Q: The target is a DUF3820 family protein from Flavobacteriaceae, possibly one domain of it, and the binder is a nanobody, numbered here sequentially along its chain. How does the starting design sit?
Target sequence: MYNQHHKGKLLELAHYKMPFGKYKGRYLVDLPIAYLVWFRQKGYPPGKLGEHMQTMLDVKSDGLEPLIRKLQKEFPL
Starting binder sequence: QVQLQESGGGLVQAGGSLRLSCAASGSNSRITKLTWYRQAPGKQREWVATMILSISFDYASSVEGRFTLSRDNAKNTVYLQMNSLKPEDTAVYYCNLEKRRTHYWGQGTQVTVSS

Computed backbone of the complex, before any changes:
């Protein structure tokens, strides 16, 4: 069962936007998987961005996008 | 090929604690959705706890407050900390990793709680 603390961490991921590059301004869930794979191969950015990109690749690789999209819909910014 | 190894089971007196480990190895073995189940002799397999993306943790009502999931990303390992153990917790504990729609299972680790 989710609680509000755990929802807060998932919501941060769900609403995180790419701050630079080809897809600046897009939610991470909207990045192509190949773009995330490229960062995995070359090195993720430091900090929260890199952590979120790594998690989002896991999301896309394991079919968990519906969870992220449900959170965006239920808890819009 | 993903392989899972459970460990940390054993014999413990009621009220005691054990920490189970589920380590994943092999290509594409990164743990993203991992579930612990348990099966006592003569009973059906029972859901115990699920971790999703190291952010979402859910527990069966029979163990909530006593069992805690945690993760070590560097070791690609999930832990089930079991406190305040009861004889009713006696079972073989299995971890299950879900990747896309494929489920990988370990061989299980025996937990025995004596009264």
């Amino acid at each position: 069962m989710y609680n509000q603390h755990h929802k807060g961490k998932l919501l941060e991921l769900a609403h995180y936007k790419m701050p630079f590059g080809k897809y600046k301004g897009r939610y991470l869930v909207d990045l192509p998987i190949a773009y995330l794979v490229w960062f995995r191969q070359k090195g993720y950015p430091p900090g929260k961005l890199g952590e979120h990109m790594q998690t989002m690749l896991d999301v896309k690789s394991d079919g968990l996008e519906p969870l992220i999209r449900k959170l965006q819909k239920e808890f819009p910014l | 090929q993903v392989q899972l190894q459970e460990s940390g089971g054993g014999l413990v007196q009621a009220g005691g604690s054990l920490r189970l480990s589920c380590a994943a190895s092999g290509s594409n073995s990164r743990i993203t959705k991992l579930t612990w189940y348990r099966q006592a002799p003569g009973k059906q397999r029972e859901w115990v706890a699920t971790m999703i993306l190291s952010i979402s943790f859910d527990y069966a009502s029979s163990v909530e407050g006593r069992f805690t999931l945690s993760r070590d990303n560097a070791k690609n390992t999930v832990y089930l900390q079991m406190n305040s153990l009861k004889p009713e917790d006696t079972a073989v504990y299995y971890c299950n990793l879900e990747k896309r729609r494929t489920h990988y299972w370990g061989q299980g680790t025996q937990v025995t709680v004596s009264s």

A: No binding was measured; the structures and the outcomes alike come from a structure prediction model. In the modelled complex, the binder's three loops cover a largely helical surface with two characters. One is acidic: the target's Asp58 and Asp62. There the binder's Arg30 forms a salt bridge with Asp58, Thr32 hydrogen-bonds to Asp62, Lys99 forms a salt bridge with Asp62, and Arg100's side chain hydrogen-bonds to the backbone of Ser61. The other is mostly nonpolar: binder Leu53 rests against Thr55, Val59 and Leu64, and Ile55 against Leu10. Nearby, Ser56 touches Tyr2, Phe57 touches His6, and the binder's own Asp58 reaches the backbone of Met1.

Q: Take the second loop first. What happens with p.Leu53Asn and p.Ile55Thr together?

A: The candidate scores below the current lead, which stays unchanged. Leu53 covered Thr55, Val59 and Leu64, while Ile55 covered Leu10; neither replacement is placed with confidence. Perhaps two polar side chains suit this greasy surface poorly, though the pair can't show which substitution matters more.

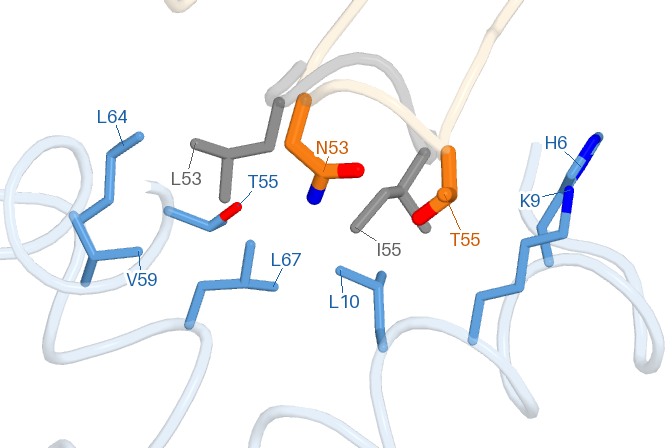
Close-up of p.Leu53Asn and p.Ile55Thr laid onto the earlier design's pose, with the old side chains gray, the new ones orange and target residues, including Leu10, Thr55, Val59 and Leu64, blue. Each close-up shows one of several predicted models, with close polar atoms joined by dashes; some don't hold up in repeat predictions, and the text doesn't count them.

Q: And p.Asp58Ile, at the edge of that loop?

A: It is predicted to be tolerated, with no real change, so the current lead stays. Asp58 hydrogen-bonded to the backbone of the target's Met1; Ile58 only grazes Asn3. That contact with the chain's end probably contributes little.

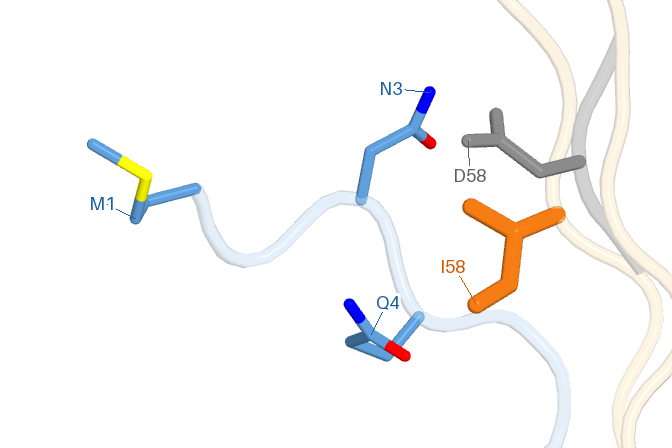
Close-up of p.Asp58Ile with the target's Met1, Asn3 and Gln4.

Q: What about p.Lys33Phe in the first loop with p.Thr102Ala in the third?

A: This candidate scores level with the current lead and isn't carried forward. Neither original residue holds a steady contact with the target. Phe33 gains one with Leu64, and the binder's Ile52 now meets Leu67, while Ala102 still touches nothing steadily. The added nonpolar contact is plausible chemistry, but it brings no predicted gain in this pair.

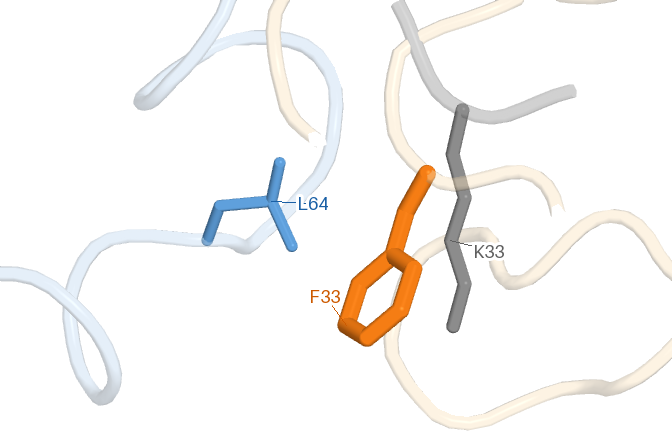
Close-up of p.Lys33Phe with the target's Leu64.

Q: Next come p.Ile52Val and p.Arg100Tyr.

A: Together they are predicted to diminish binding, and the current lead is kept. Ile52 lightly touched Leu64 and Leu67; Arg100 lay against Asp62 and hydrogen-bonded to the backbone of Ser61. Neither new side chain has a reliable position. Tyrosine lacks arginine's positive charge, which may matter beside an acidic residue, but the effect can't be assigned to either substitution.

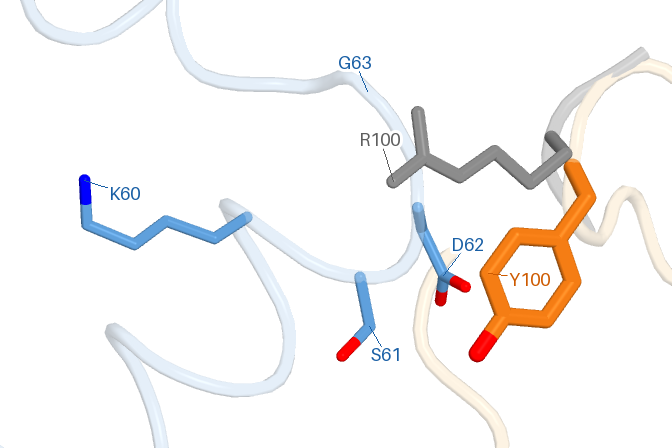
Close-up of p.Arg100Tyr laid onto the earlier design's pose, with the target's Lys60, Ser61, Asp62 and Gly63.

Q: Would p.Thr32Arg with p.Asp58Tyr fare differently?

A: The pair is predicted to bind worse, so the current lead stands. Thr32 sat against the target's Asp58 and Asp62, with a hydrogen bond to Asp62, and the binder's Asp58 held Met1. The model is unsure where Arg32 and Tyr58 go. Arginine's charge should suit two aspartates, so its much greater size may be the problem, if position 32 is the cause at all.

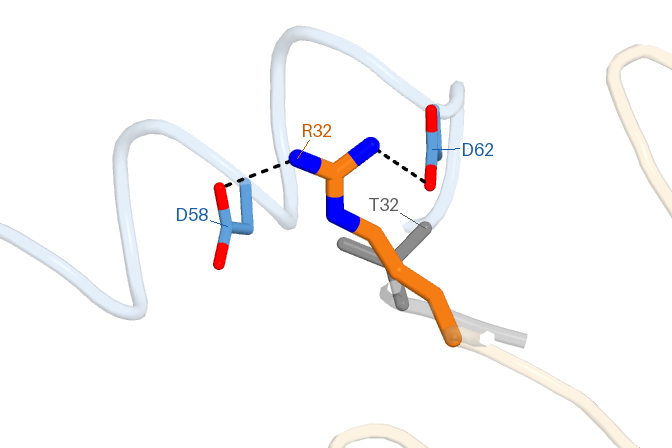
Close-up of p.Thr32Arg with the target's Asp58 and Asp62.

Q: Now a single substitution, p.Ser56Asp?

A: It is predicted to be neutral, and the current lead remains. Ser56 rested against the target's Tyr2; Asp56 has no dependable placement. The serine contact may simply be worth little.

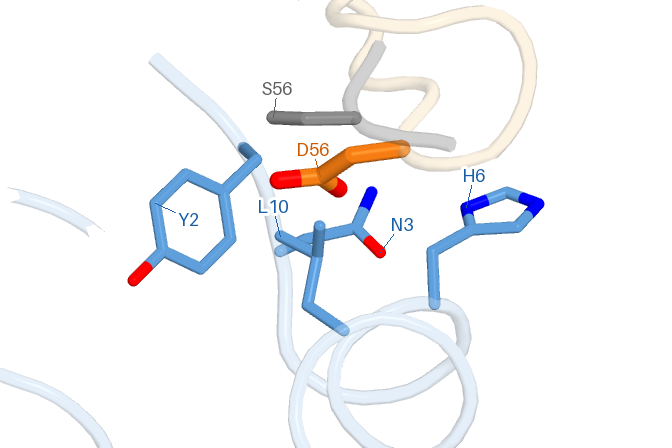
Close-up of p.Ser56Asp with the target's Tyr2, Asn3, His6 and Leu10.

Q: And p.Arg30Pro, which touches the salt bridge to the target's Asp58?

A: Binding is expected to hold steady, and the current lead isn't replaced. Proline can't form that salt bridge and only brushes Asp58. Elsewhere, Ile52 gains contact with Leu67, while the binder's Asp58 loses Met1 and Lys99 loses its packing against Asp62. The arginine's charge pairing seems dispensable in the prediction, perhaps because other residues still engage the acidic patch.

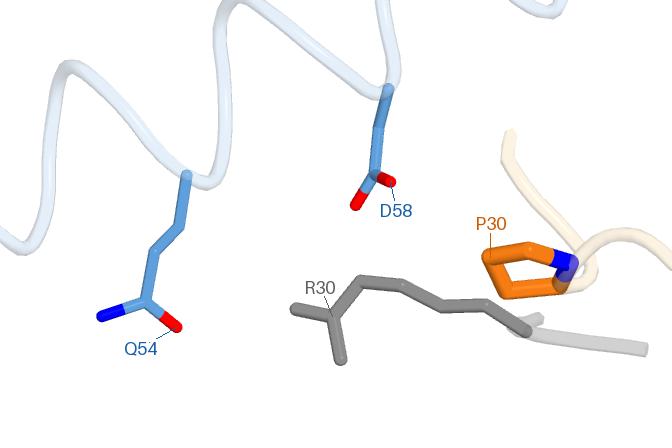
Close-up of p.Arg30Pro with the target's Gln54 and Asp58.

Q: What does p.Phe57Tyr do?

A: It scores neither above nor below the current lead, which stays. Phe57 lay against the target's His6, whereas Tyr57 isn't confidently positioned. The substitution keeps an aromatic ring and adds a hydroxyl, a modest change that fits the flat result.

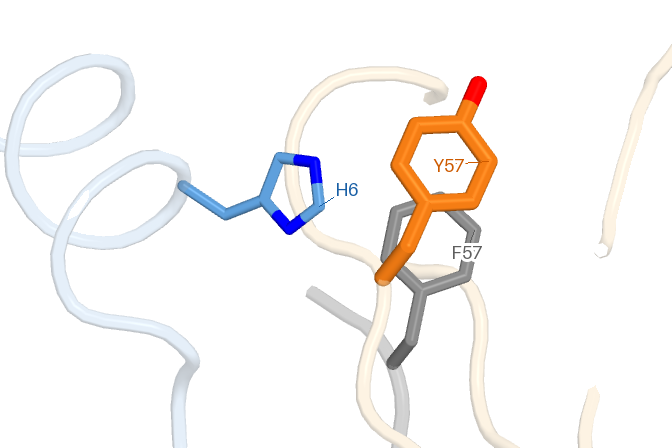
Close-up of p.Phe57Tyr with the target's His6.

Q: Back to position 56, with p.Ser56Val?

A: This too is predicted to be tolerated, without improving on the current lead. Val56 keeps the contact with Tyr2 that Ser56 had. With a charged and a nonpolar replacement both neutral, the position looks permissive.

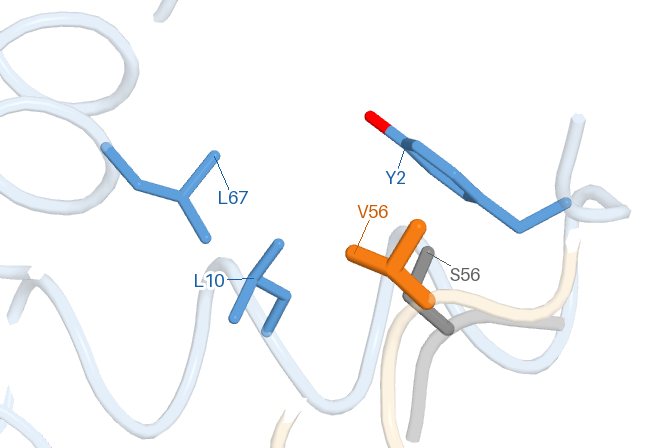
Close-up of p.Ser56Val with the target's Tyr2, Leu10 and Leu67.

Q: And p.Thr32Phe, alone this time?

A: The substitution is predicted to be damaging, and the current lead is retained. Thr32 contacted the target's Asp58 and Asp62 and hydrogen-bonded to Asp62; Phe32 has no confident position. A large nonpolar ring can't replace that hydrogen bond, which probably explains the loss.

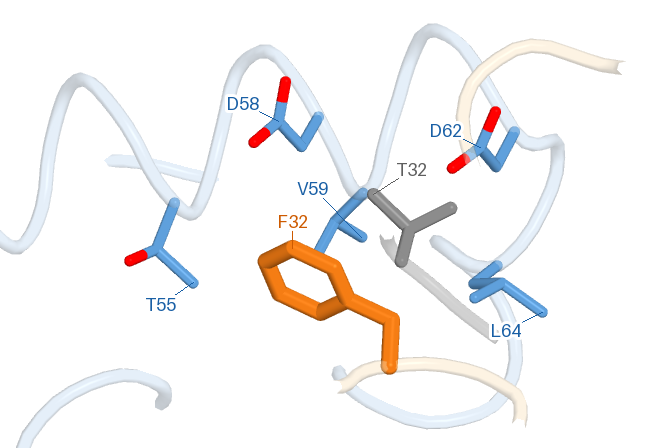
Close-up of p.Thr32Phe with the target's Thr55, Asp58, Val59, Asp62 and Leu64.

Q: How about p.Lys33Leu?

A: It is predicted to boost binding and becomes the current lead. Lys33 had no steady partner on the target; Leu33 makes slight contact with Leu64, while the binder's Asp58 loses its packing on Met1. A nonpolar side chain near Leu64 is reasonable chemistry, but so light a contact explains the gain only in part.

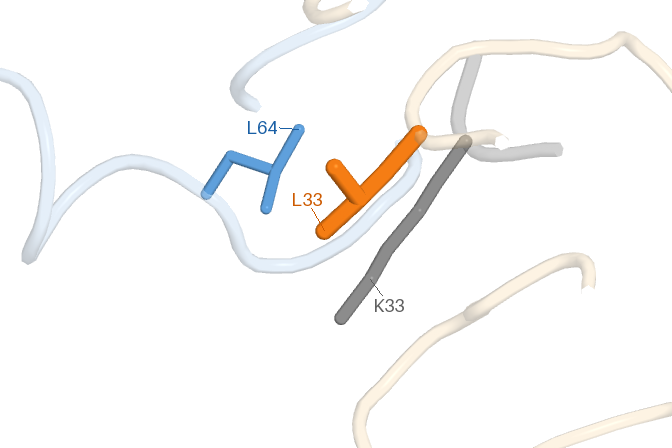
Close-up of p.Lys33Leu with the target's Leu64.

Q: With Leu33 in place, what does p.Thr102Val do?

A: The candidate is predicted to bind about as well as the current lead, so Thr102 stays. Neither residue touches the target steadily. The binder's Asp58 picks up a hydrogen bond to Asn3, with no visible benefit.

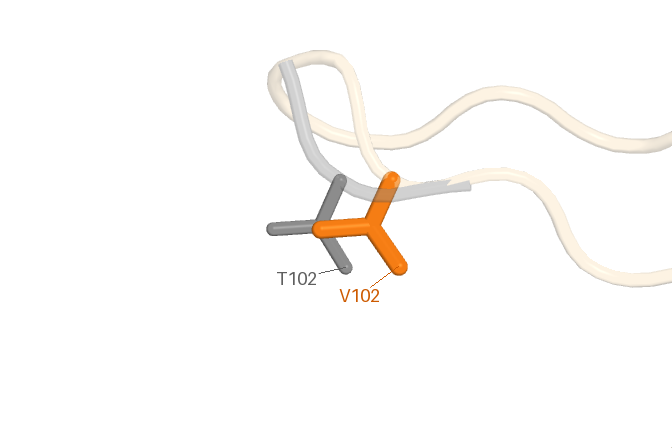
Close-up of p.Thr102Val, with no target residue close enough to be drawn.

Q: And p.Arg100Leu?

A: It is expected to leave affinity unchanged, and the current lead stays. Leu100 gives up the side chain's hydrogen bond to the backbone of Ser61, but keeps its packing on Asp62 and the backbone-to-backbone hydrogen bond there. What remains may be enough, since the backbone bond doesn't depend on side-chain charge.

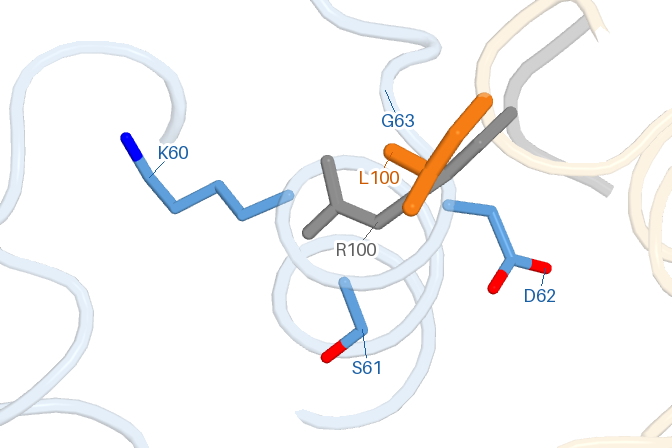
Close-up of p.Arg100Leu with the target's Lys60, Ser61, Asp62 and Gly63.

Q: Then p.Arg100Lys, which preserves the charge?

A: The prediction is again flat, and Arg100 stays in the current lead. Lys100 still lies against Asp62, but neither hydrogen bond of Arg100 appears, to Ser61 or to Asp62. Packing near Asp62 may be sufficient here, as both single replacements retain it.

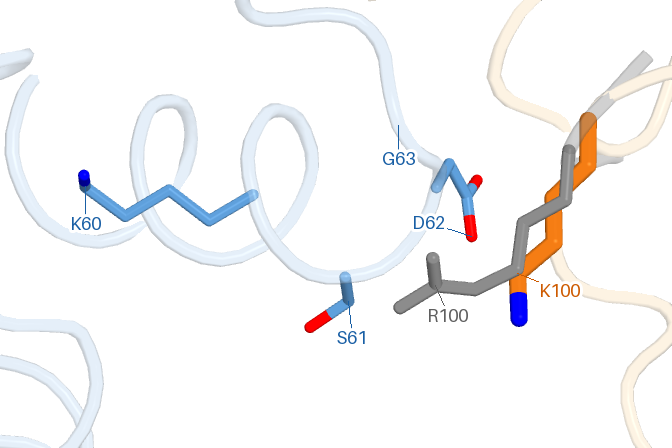
Close-up of p.Arg100Lys with the target's Lys60, Ser61, Asp62 and Gly63.

Q: What of p.Ile55Leu with p.Asp58Glu?

A: The pair is predicted to be advantageous, and both substitutions enter the current lead. Leu55 keeps Ile55's contacts with Lys9, Leu10 and Leu13. The binder's Asp58 had only glanced against Tyr2, Asn3 and His6, whereas Glu58 forms a salt bridge with Lys7. That opposite-charge pairing is a likely contributor, but the two effects aren't separated.

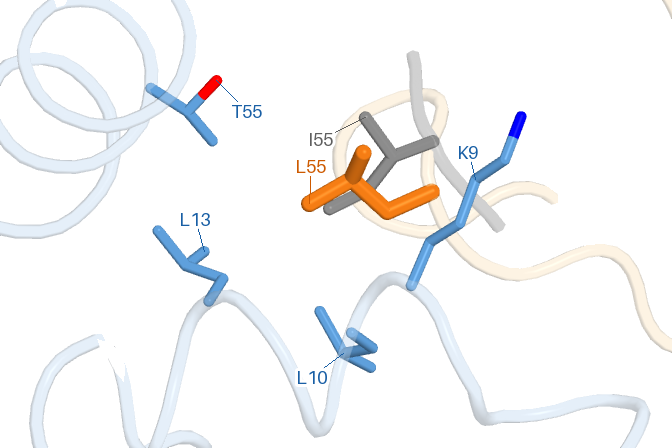
Close-up of p.Ile55Leu with the target's Lys9, Leu10, Leu13 and Thr55.

Q: On this new lead, what do p.Thr32Ile and p.Tyr59Gly do?

A: They are predicted to bind far worse, and the current lead is untouched. Thr32 again had its hydrogen bond to Asp62 and its contact with the target's Asp58; Tyr59 had no steady target contact. Neither new residue is placed reliably. Isoleucine can't make the lost hydrogen bond, but removing the tyrosine may also contribute.

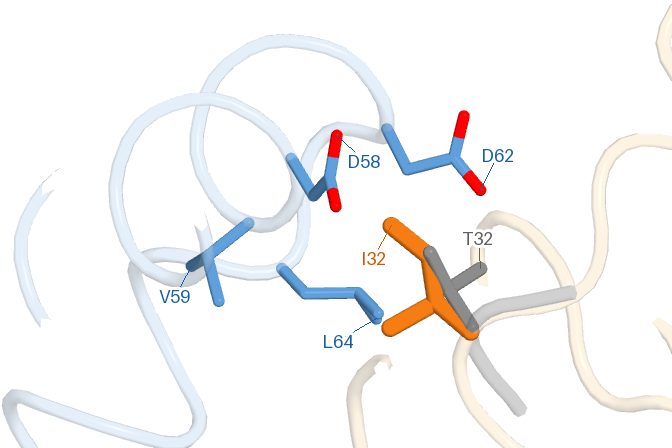
Close-up of p.Thr32Ile with the target's Asp58, Val59, Asp62 and Leu64.

Q: And p.Arg101Gly in the third loop?

A: It is predicted to be tolerated, leaving the current lead in place. Position 101 has no steady target contact before or after, though Thr32 loses its packing on the target's Asp58. Arg101 therefore seems to add little directly.

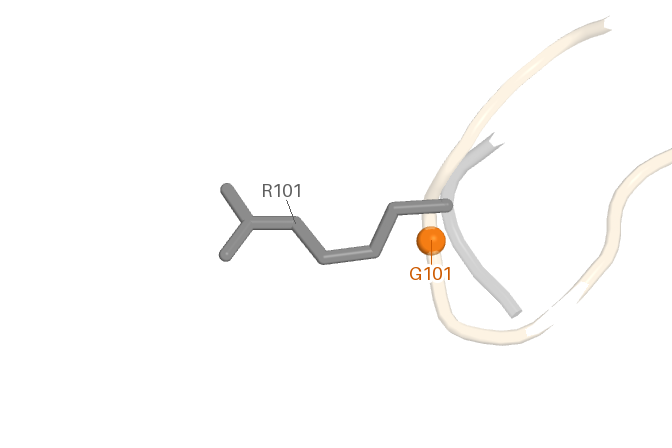
Close-up of p.Arg101Gly, with no target residue close enough to be drawn.

Q: What about p.Ser54Gly, in the second loop?

A: It scores far above the current lead and replaces it. Neither Ser54 nor Gly54 has a steady contact with the target, so the contacts don't explain the size of the gain. Glycine's small size and flexibility may help the loop settle, but that is only an inference.

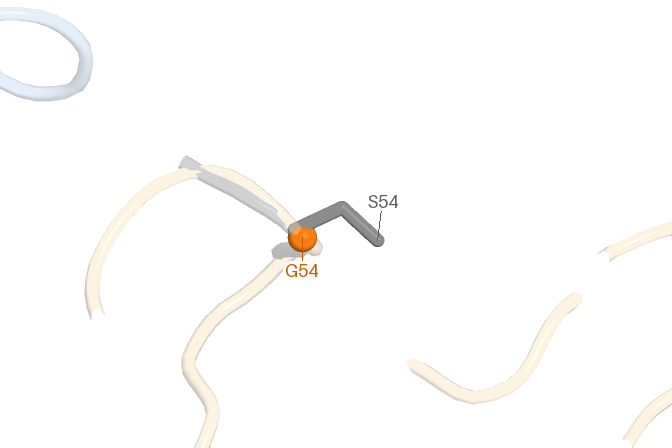
Close-up of p.Ser54Gly, with no target residue close enough to be drawn.

Q: Which design is the overall best, and what does it carry?

A: That last candidate is, with p.Lys33Leu, p.Ile55Leu, p.Asp58Glu and p.Ser54Gly. It is predicted to bind far better than the starting design, and its modelled interface is confident. Ile52, Leu55 and Ser56 all meet Leu10, and Leu53 covers Thr55 and Val59. Arg30, Thr32, Lys99 and Arg100 hold the acidic side. The Glu58 salt bridge to Lys7 isn't among the final contacts, so its role stays uncertain.
Final binder sequence: QVQLQESGGGLVQAGGSLRLSCAASGSNSRITLLTWYRQAPGKQREWVATMILGLSFEYASSVEGRFTLSRDNAKNTVYLQMNSLKPEDTAVYYCNLEKRRTHYWGQGTQVTVSS

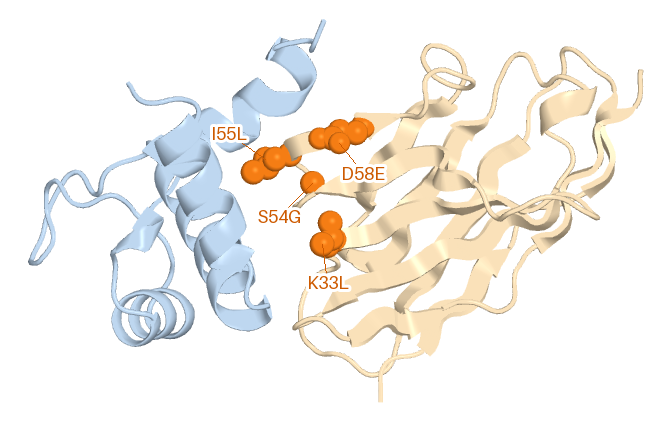
The whole final complex, with the target pale blue, the binder pale orange and the side chains that differ from the start shown as orange spheres.

Q: So what does this target want from a binder?

A: The predictions favor a small polar residue at 32, where threonine meets Asp58 and Asp62. Phenylalanine alone is damaging there, and arginine and isoleucine do badly in pairs. They also favor nonpolar side chains at 53 and 55, facing Leu10, Thr55 and Val59; the polar pair tried there scores below. Leucine at 33 helps, while phenylalanine, tried only with a second substitution, does not.

Lys99 pairs with Asp62 but was never varied, so keeping it is prudent rather than proven. Arg30 and Arg100 suit the acidic patch, yet single replacements are tolerated. Positions 56 and 57 also accept the changes tried. At 58, glutamate is promising but was tested only alongside Leu55. Glycine at 54 is strongly favored, a reminder that a loop residue can matter without touching the target.